Student: What surface does this nanobody cover on its target, a transposase IS200-like domain-containing protein?

The target sequence is: MARKARRVELEGVYHIRQFGSSSRKLFESKEDKFKFLELIKASKKKYGYKLYAYCLENDNAYHLVVYANGSDLSKIMKSLNIAYAMYIKSDQPIFKDRYKSVLIEDECVFERICEEIRCNKVNGSCFNSEIDICDHDNPFHAACKLCLKTTKEALERLEQIACAKSLKTHDLIKDKSLRNQLIVDFRKNSILSLKELGELFGGLSESSVCKILKLEK

The starting nanobody is: EVQLVESGGGLVQPGGSLRLSCAASGSLFGNGDFAWYRQAPGKGRELVAGILDDDDTIYADSVKGRFTISRDNAKNTLYLQMNSLRPEDTAVYYCAFVYDDDDDGDYEIYWGQGTLVTVSS

The two are predicted to dock like this:
Amino acid sequence: MARKARRVELEGVYHIRQFGSSSRKLFESKEDKFKFLELIKASKKKYGYKLYAYCLENDNAYHLVVYANGSDLSKIMKSLNIAYAMYIKSDQPIFKDRYKSVLIEDECVFERICEEIRCNKVNGSCFNSEIDICDHDNPFHAACKLCLKTTKEALERLEQIACAKSLKTHDLIKDKSLRNQLIVDFRKNSILSLKELGELFGGLSESSVCKILKLEK
Amino acid sequence: EVQLVESGGGLVQPGGSLRLSCAASGSLFGNGDFAWYRQAPGKGRELVAGILDDDDTIYADSVKGRFTISRDNAKNTLYLQMNSLRPEDTAVYYCAFVYDDDDDGDYEIYWGQGTLVTVSS
């Protein structure tokens, strides 16, 4: 039976969790852990995402805090996991289930989750390599801006997202599923009025924006 | 069903070159994730090189710069170009298809029969 498809995760900072199977540990050596970090570094270069924290937990799970930066999170995770599965080779399952992702909604939650991941002392969460793979900016800081204050800022961000997908802004908003997801994300990350959001996303009425926000929760 | 048939193995002197081929059956070749593995006598199978459905590649550290994985979607054929061969490259080489089981989030590997490469003076 096929699983329900994930929503496309284009913006925001996500806490990712991937568990290994019960039949073998995901990381059986320091070499495995180092290889996984090498794969993350290559993946970051390929997709352009940002990584703020990681933990290789109990030798059988990993945690990442990721800003997808306009790339498709599911493609990033598939590529990373397949590359690691190839390295491990398999007569046995290596993952328990698909990865879990949870949106980090604000800076306070971001700081708490990153600290919890970094301080997980039992599981090699502080695995230190000479390769620095984490980004050190703050995705919720005004200079790194997820909080949009004006329609000009919101339009610039929308154009940035469209460019990352090789689309025009107009074409981006024509996809109703994607448009509605972006409306929800922009509401969370701006102080724009519902009227202003409607104008940004193709001239939607205030009542249409309200309906979208209620149904997409 | 995916069937994989390797060819191109043989005896070669150290420093020599060899190109392995893997003919894959099925309509999924251009969208699949494939790899070459090897198994030396008395050892387990290990990754040599992988190629993802978007043509991104990975290599074992021991072969970086010497081996090149590639594929020809028109011929449904996977290749491994092996240069600067060393005696420690002696192994049975296996073509593999890496299948993503969407239901469980896990991956399965389907193997070919293998082709022997011997690097000896």

Tutor: A mostly helical face, with hydrophobic Ile82, Ala83, Ala85 and Met86 bordered by lysines. Binder Leu52 and Ile58 in the CDR2 loop, and Tyr107 in CDR3, rest on this patch. Numbering is sequential along each chain, without an antibody scheme. Every structure and outcome here is computed, not measured.

Student: What about threonine in place of Tyr107 and tyrosine in place of Ile109, both in CDR3?

Tutor: Predicted affinity hardly moves, so the starting design remains the template, our running best. The smaller Thr107 keeps target Ala85 but loses Asn81, Ile82 and Phe95. Tyr109 trades target Ser90 for Lys89 and hydrogen-bonds to Ala85's backbone, perhaps compensating.

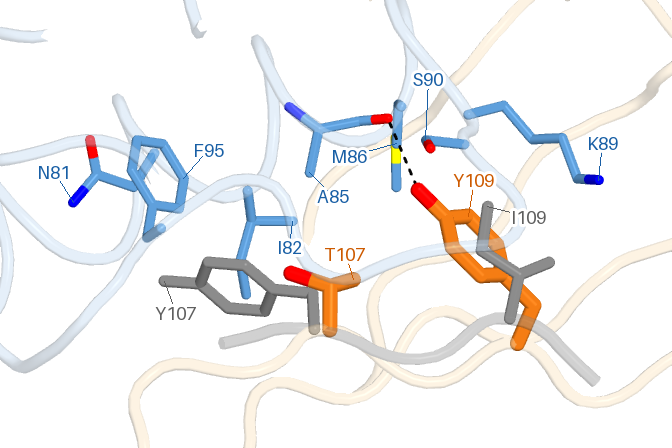
Thr107 and Tyr109 near target Ala85, Lys89 and Phe95, with old side chains gray, new ones orange and target residues blue. Here and below, any dashes link polar atoms that lie close in one sampled model; some don't hold up in repeat predictions, and the text doesn't count them.

Student: And glutamate in place of Asp33, Asp103 and Gly105, with serine in place of Ile58?

Tutor: A large predicted loss, with no reliable binding pose. Asp33 in CDR1 and Ile58 ordinarily meet target Ile82 and Ala83 respectively. A longer acid or a small polar residue may suit that greasy patch poorly.

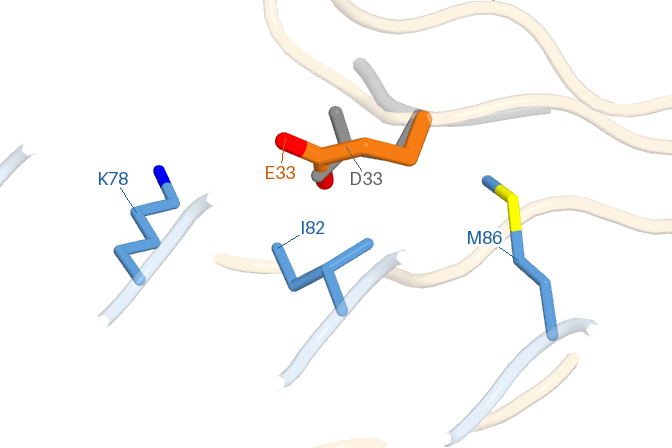
Glu33 near target Lys78, Ile82 and Met86, laid onto the template's pose.

Student: What about asparagine in place of Asp33 and Asp101, and tyrosine in place of Asp103 and Ile109?

Tutor: Predicted affinity rises sharply, making this mutant the template. Asn33 still meets target Ile82, now without a charge. Tyr109 and framework Trp111 settle against target Lys89, whose long aliphatic stem suits aromatic rings. Binder residues 101 and 103 make no lasting contact. Both packing and reduced charge may help, but neither is isolated.

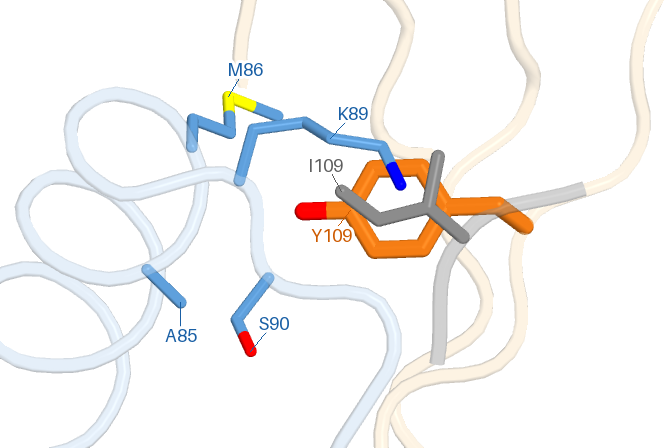
Tyrosine in place of Ile109, near target Ala85, Lys89 and Ser90.

Student: How about proline in place of Asn33 and Asp56, and isoleucine in place of Val98?

Tutor: It ranks better and becomes the template. Pro33 and Ile98 both offer nonpolar surface to target Ile82. Yet binder positions 56 and 53 lose their salt bridges to target Lys46 and Lys78, so the contacts explain the gain poorly.

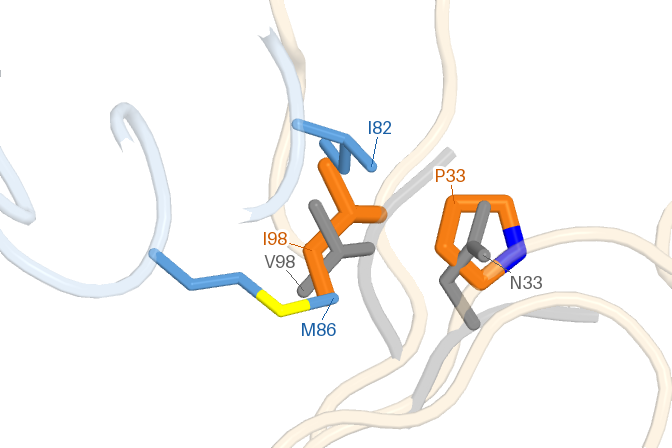
The Ile98 and Pro33 edits beside target Ile82 and Met86.

Student: Aspartate in place of Gly50, and tryptophan in place of Asp106?

Tutor: This is expected to be a much weaker binder, and its placement is uncertain. Gly50 grazes target Met86, so aspartate could push charge against a hydrophobic side chain. Tryptophan may also be too bulky where Asp106 meets target Pro93.

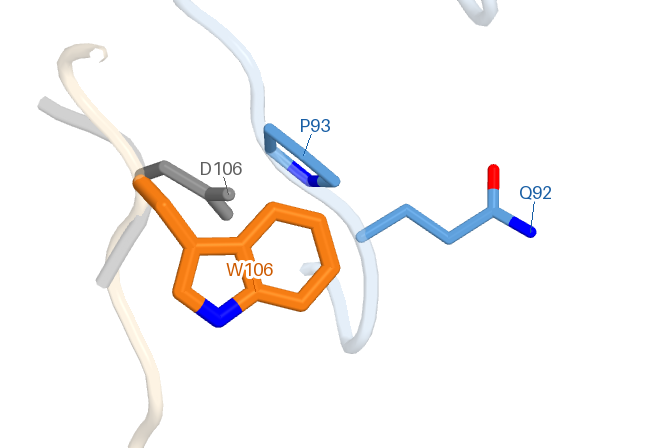
Tryptophan in place of Asp106, near target Gln92 and Pro93.

Student: What of leucine in place of Phe34, threonine in place of Ile51, glycine in place of Ile98 and glutamate in place of Asp104?

Tutor: It ranks far worse, without a dependable pose. Glycine removes a side chain resting on target Ile82, and glutamate may disturb Asp104's salt bridge to target Arg3. Phe34 and Ile51 only brush target Met86, so those edits might act through the nanobody's fold.

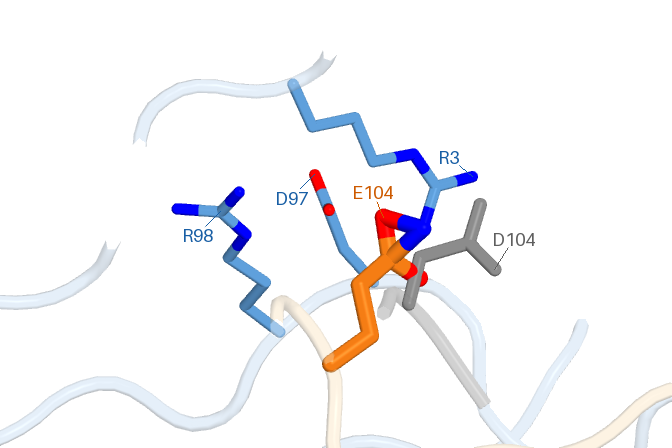
Glutamate in place of Asp104, near target Arg3, Asp97 and Arg98.

Student: And proline in place of Leu52, methionine in place of Ile58, asparagine in place of Gly105 and tryptophan in place of Tyr107?

Tutor: Predicted affinity falls steeply, and no convincing complex emerges. The edits alter Leu52 against target Ser79, Ile58 against target Leu39 and Ala83, and Tyr107 against target Ile82. Proline might distort CDR2, but the causes cannot be separated.

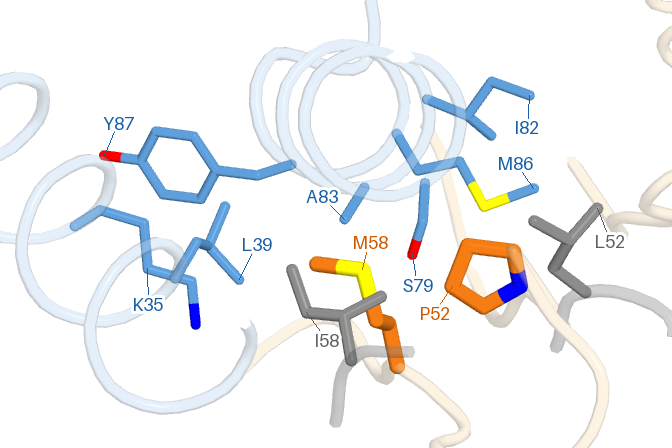
The Met58 and Pro52 edits near target Leu39, Ser79, Ala83 and Met86.

Student: What about isoleucine in place of Pro56 and glycine in place of Asp104?

Tutor: A predicted gain, and both edits carry forward. Ile56 lies against target Lys46, which proline only skims. Gly104 gives up the salt bridge to target Arg3 but removes a like charge beside target Asp97. Binder Leu52 also settles onto target Ile82, Ala83 and Met86. Better packing and less repulsion are both plausible.

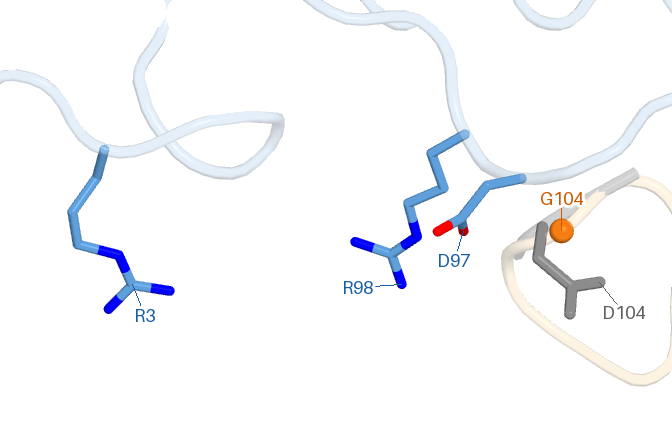
Glycine in place of Asp104, near target Arg3, Asp97 and Arg98.

Student: Valine in place of Phe29, Phe34 and Ile58?

Tutor: It ranks about level, and the template stays. The CDR1 positions, 29 and 34, scarcely engage the target either way. Val58 retains target Leu39 and Ala83, suggesting that a smaller branched hydrophobe suffices.

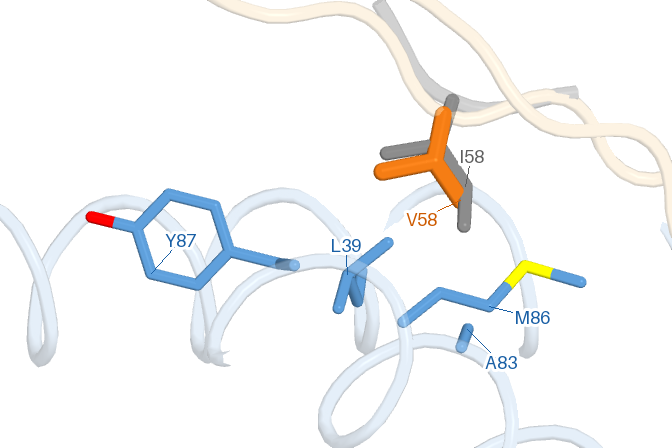
Valine in place of Ile58, near target Leu39 and Ala83.

Student: How about valine in place of Phe34, aspartate in place of Tyr103 and phenylalanine in place of Tyr107?

Tutor: This mutant is inferior by the score. Asp103 gains salt bridges to target Arg6 and Arg98, and Phe107 keeps tyrosine's partners, though binder Ile98 leaves target Ile82. The contacts give no clear explanation; exposed salt bridges may not repay the cost of shedding water.

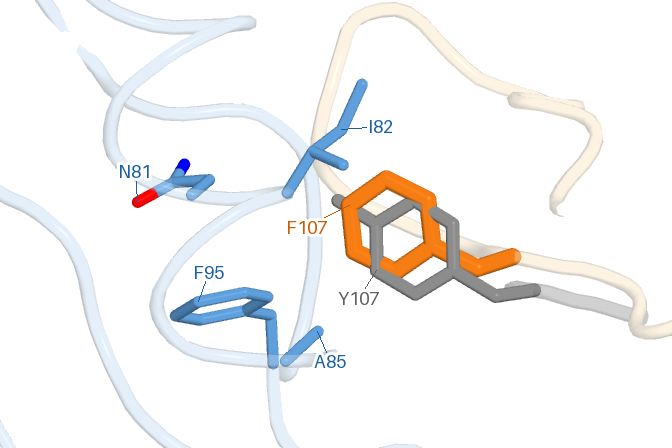
Phenylalanine in place of Tyr107, near target Ile82, Ala85 and Phe95.

Student: And isoleucine in place of Leu52, valine in place of Asp54, arginine in place of Tyr59 and leucine in place of Tyr109?

Tutor: The predicted loss is large. Ile52 preserves leucine's contacts, but Val54 loses hydrogen bonds to target Lys46, Tyr47 and Ser79. Arg59 loses the backbone bond to target Lys35, and Leu109 leaves target Ala85 and Lys89. These missing anchors probably matter.

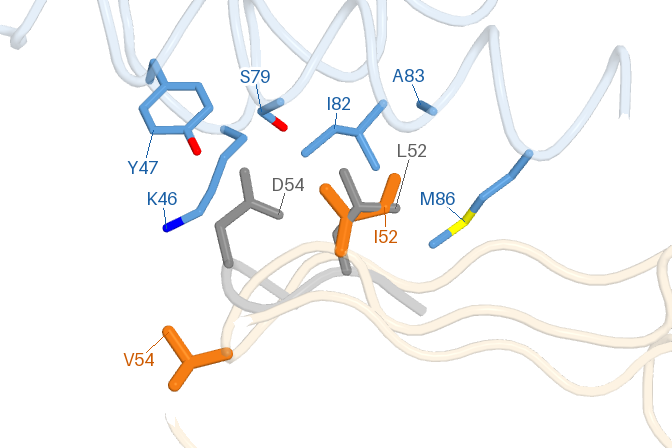
The Ile52 and Val54 edits near target Lys46, Tyr47, Ser79 and Met86.

Student: Isoleucine in place of Pro33, threonine in place of Ile58 and glutamine in place of Tyr107?

Tutor: It ranks much worse and cannot be placed confidently. Polar side chains replace those covering target Leu39, Ala83, Ile82 and Phe95, plausibly a poor match. Ile33 may also crowd proline's spot by target Met86.

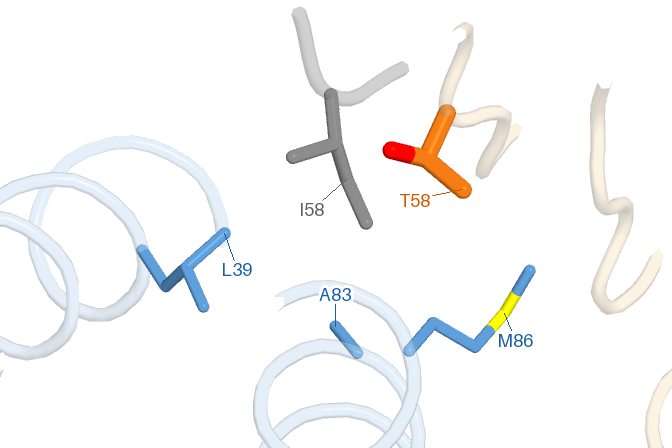
Threonine in place of Ile58, near target Leu39, Ala83 and Met86.

Student: What about tyrosine in place of Leu52, glutamate in place of Asp54 and valine in place of Ile98?

Tutor: Predicted affinity holds roughly steady, and the template is kept. Tyr52 loses target Ser79 and Ile82, while Val98 retains isoleucine's partners. Glu54 forms a salt bridge with target Lys46, and binder Asp53 takes over the hydrogen bonds to target Lys46, Tyr47 and Ser79, apparently compensating.

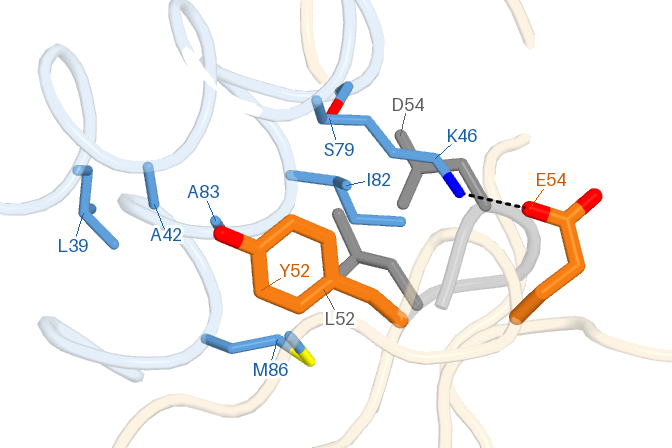
The Tyr52 and Glu54 edits near target Lys46, Ala83 and Met86.

Student: And glutamine in place of Tyr59, phenylalanine in place of Tyr103, serine in place of Gly104 and isoleucine in place of Tyr109?

Tutor: Predicted affinity falls. Gln59 keeps the backbone bond to target Lys35, Phe103 reaches target Lys78, and Ser104 stays peripheral. Ile109 loses target Ala85 and Lys89, the likeliest cost, since it lacks tyrosine's ring and hydroxyl.

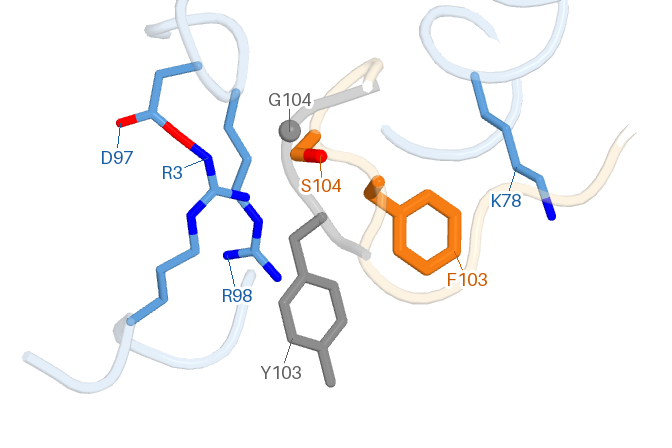
The Ser104 and Phe103 edits near target Lys78, Asp97 and Arg98.

Student: Asparagine in place of Leu52, proline in place of Tyr103 and leucine in place of Gly104?

Tutor: By the score, it is far inferior. Asn52 hydrogen-bonds to target Ser79 but gives up Ile82, Ala83 and Met86. Pro103 and Leu104 gain target Arg98 and Asp97 respectively, seemingly a poor exchange for central hydrophobic packing.

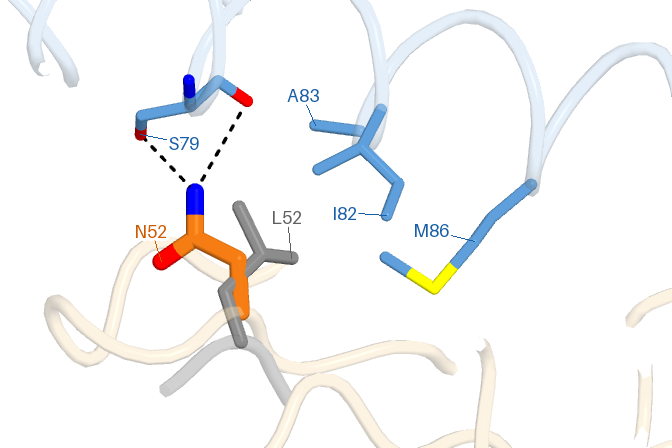
Asparagine in place of Leu52, near target Ser79, Ile82 and Met86.

Student: How about tyrosine in place of Leu52, leucine in place of Tyr103 and tryptophan in place of Tyr107?

Tutor: A far weaker binder is expected. Tyr52 loses target Ile82, Trp107 trades target Phe95 for Asn81, and Leu103 stays marginal. Binder Asp54 also loses its bonds to target Lys46 and Tyr47. Tyr52 is tolerated in the earlier mutant, where Asp53 supplies those bonds, so context seems important.

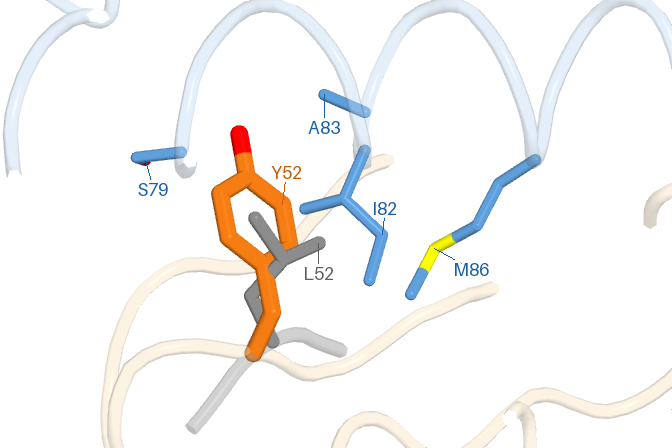
Tyrosine in place of Leu52, near target Ser79, Ala83 and Met86.

Student: What of asparagine in place of Pro33, glycine in place of Asp102 and leucine in place of Tyr107?

Tutor: It is superior by the score and becomes the template. Leu107 keeps target Ile82 and Ala85 and exchanges Phe95 for Met86, a reasonable fit for an aliphatic side chain. Asn33 touches the patch more lightly than proline, and Gly102 removes an acid with no steady partner. Binder Asp100 and Asp106 gain target Ile82 and Pro93, so CDR3 may sit better overall.

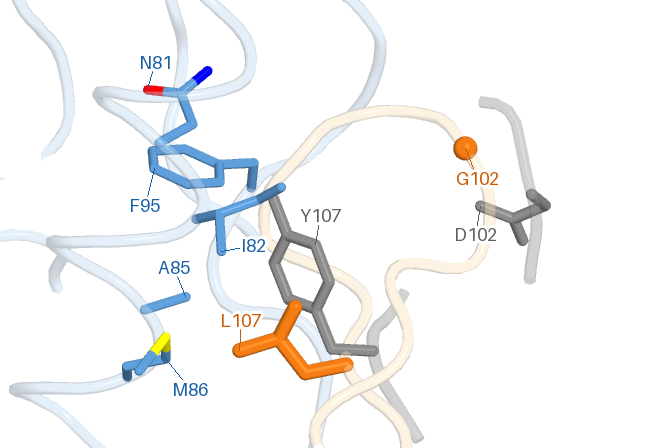
The Leu107 and Gly102 edits, with target Ile82, Ala85, Met86 and Phe95.

Student: And leucine in place of Asn33, arginine in place of Ile58 and Tyr109, and tyrosine in place of Gly105?

Tutor: A steep predicted loss, with no trustworthy pose. Arg58 would bring charge to target Leu39, Ala83 and Met86, while Arg109 could repel target Lys89. Gly105 lies close along the target, possibly leaving no room for a ring.

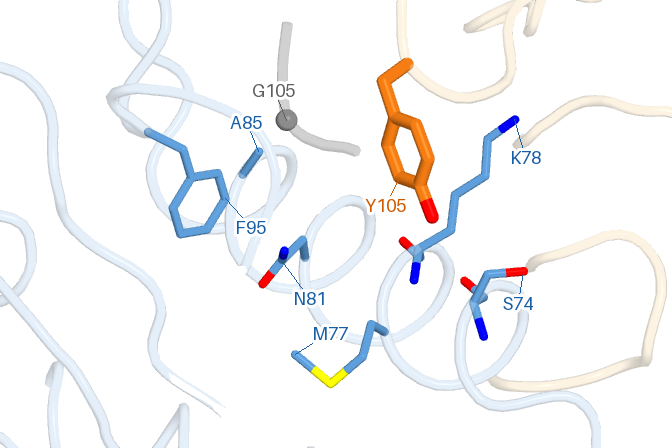
Tyr105 near target Asn81, Ala85 and Phe95, laid onto the template's pose.

Student: Which design ranks best overall?

Tutor: The template carrying Asn33, Ile56, Ile98, Asn101, Gly102, Tyr103, Gly104, Leu107 and Tyr109. It ranks far better than the start, with a confidently predicted interface.

Its sequence is: EVQLVESGGGLVQPGGSLRLSCAASGSLFGNGNFAWYRQAPGKGRELVAGILDDDITIYADSVKGRFTISRDNAKNTLYLQMNSLRPEDTAVYYCAFIYDNGYGGDLEYYWGQGTLVTVSS

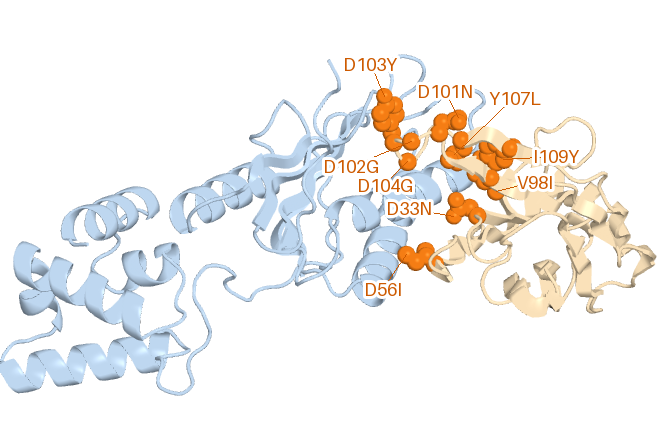
The final complex, with the target pale blue, the binder pale orange and side chains that differ from the start as orange spheres.

Student: What does this target want from a binder?

Tutor: The predictions favor hydrophobic cover over target Leu39, Ile82, Ala83, Ala85 and Met86, supplied by binder Leu52, Leu107, and isoleucine or valine at 58 and 98. Around that, they favor Ile56 against target Lys46, Tyr109 against target Lys89, and a CDR2 aspartate hydrogen-bonding to target Tyr47 and Ser79. They also lean toward fewer acids at binder positions 101 to 104.

Because the edits come in groups, each preference is an inference. With that caution, the predictions argue against polar or charged residues at binder positions 50, 52 and 58, enlarging Gly105, tryptophan at 107, losing the ring at 109, and trading central packing for contacts at the rim.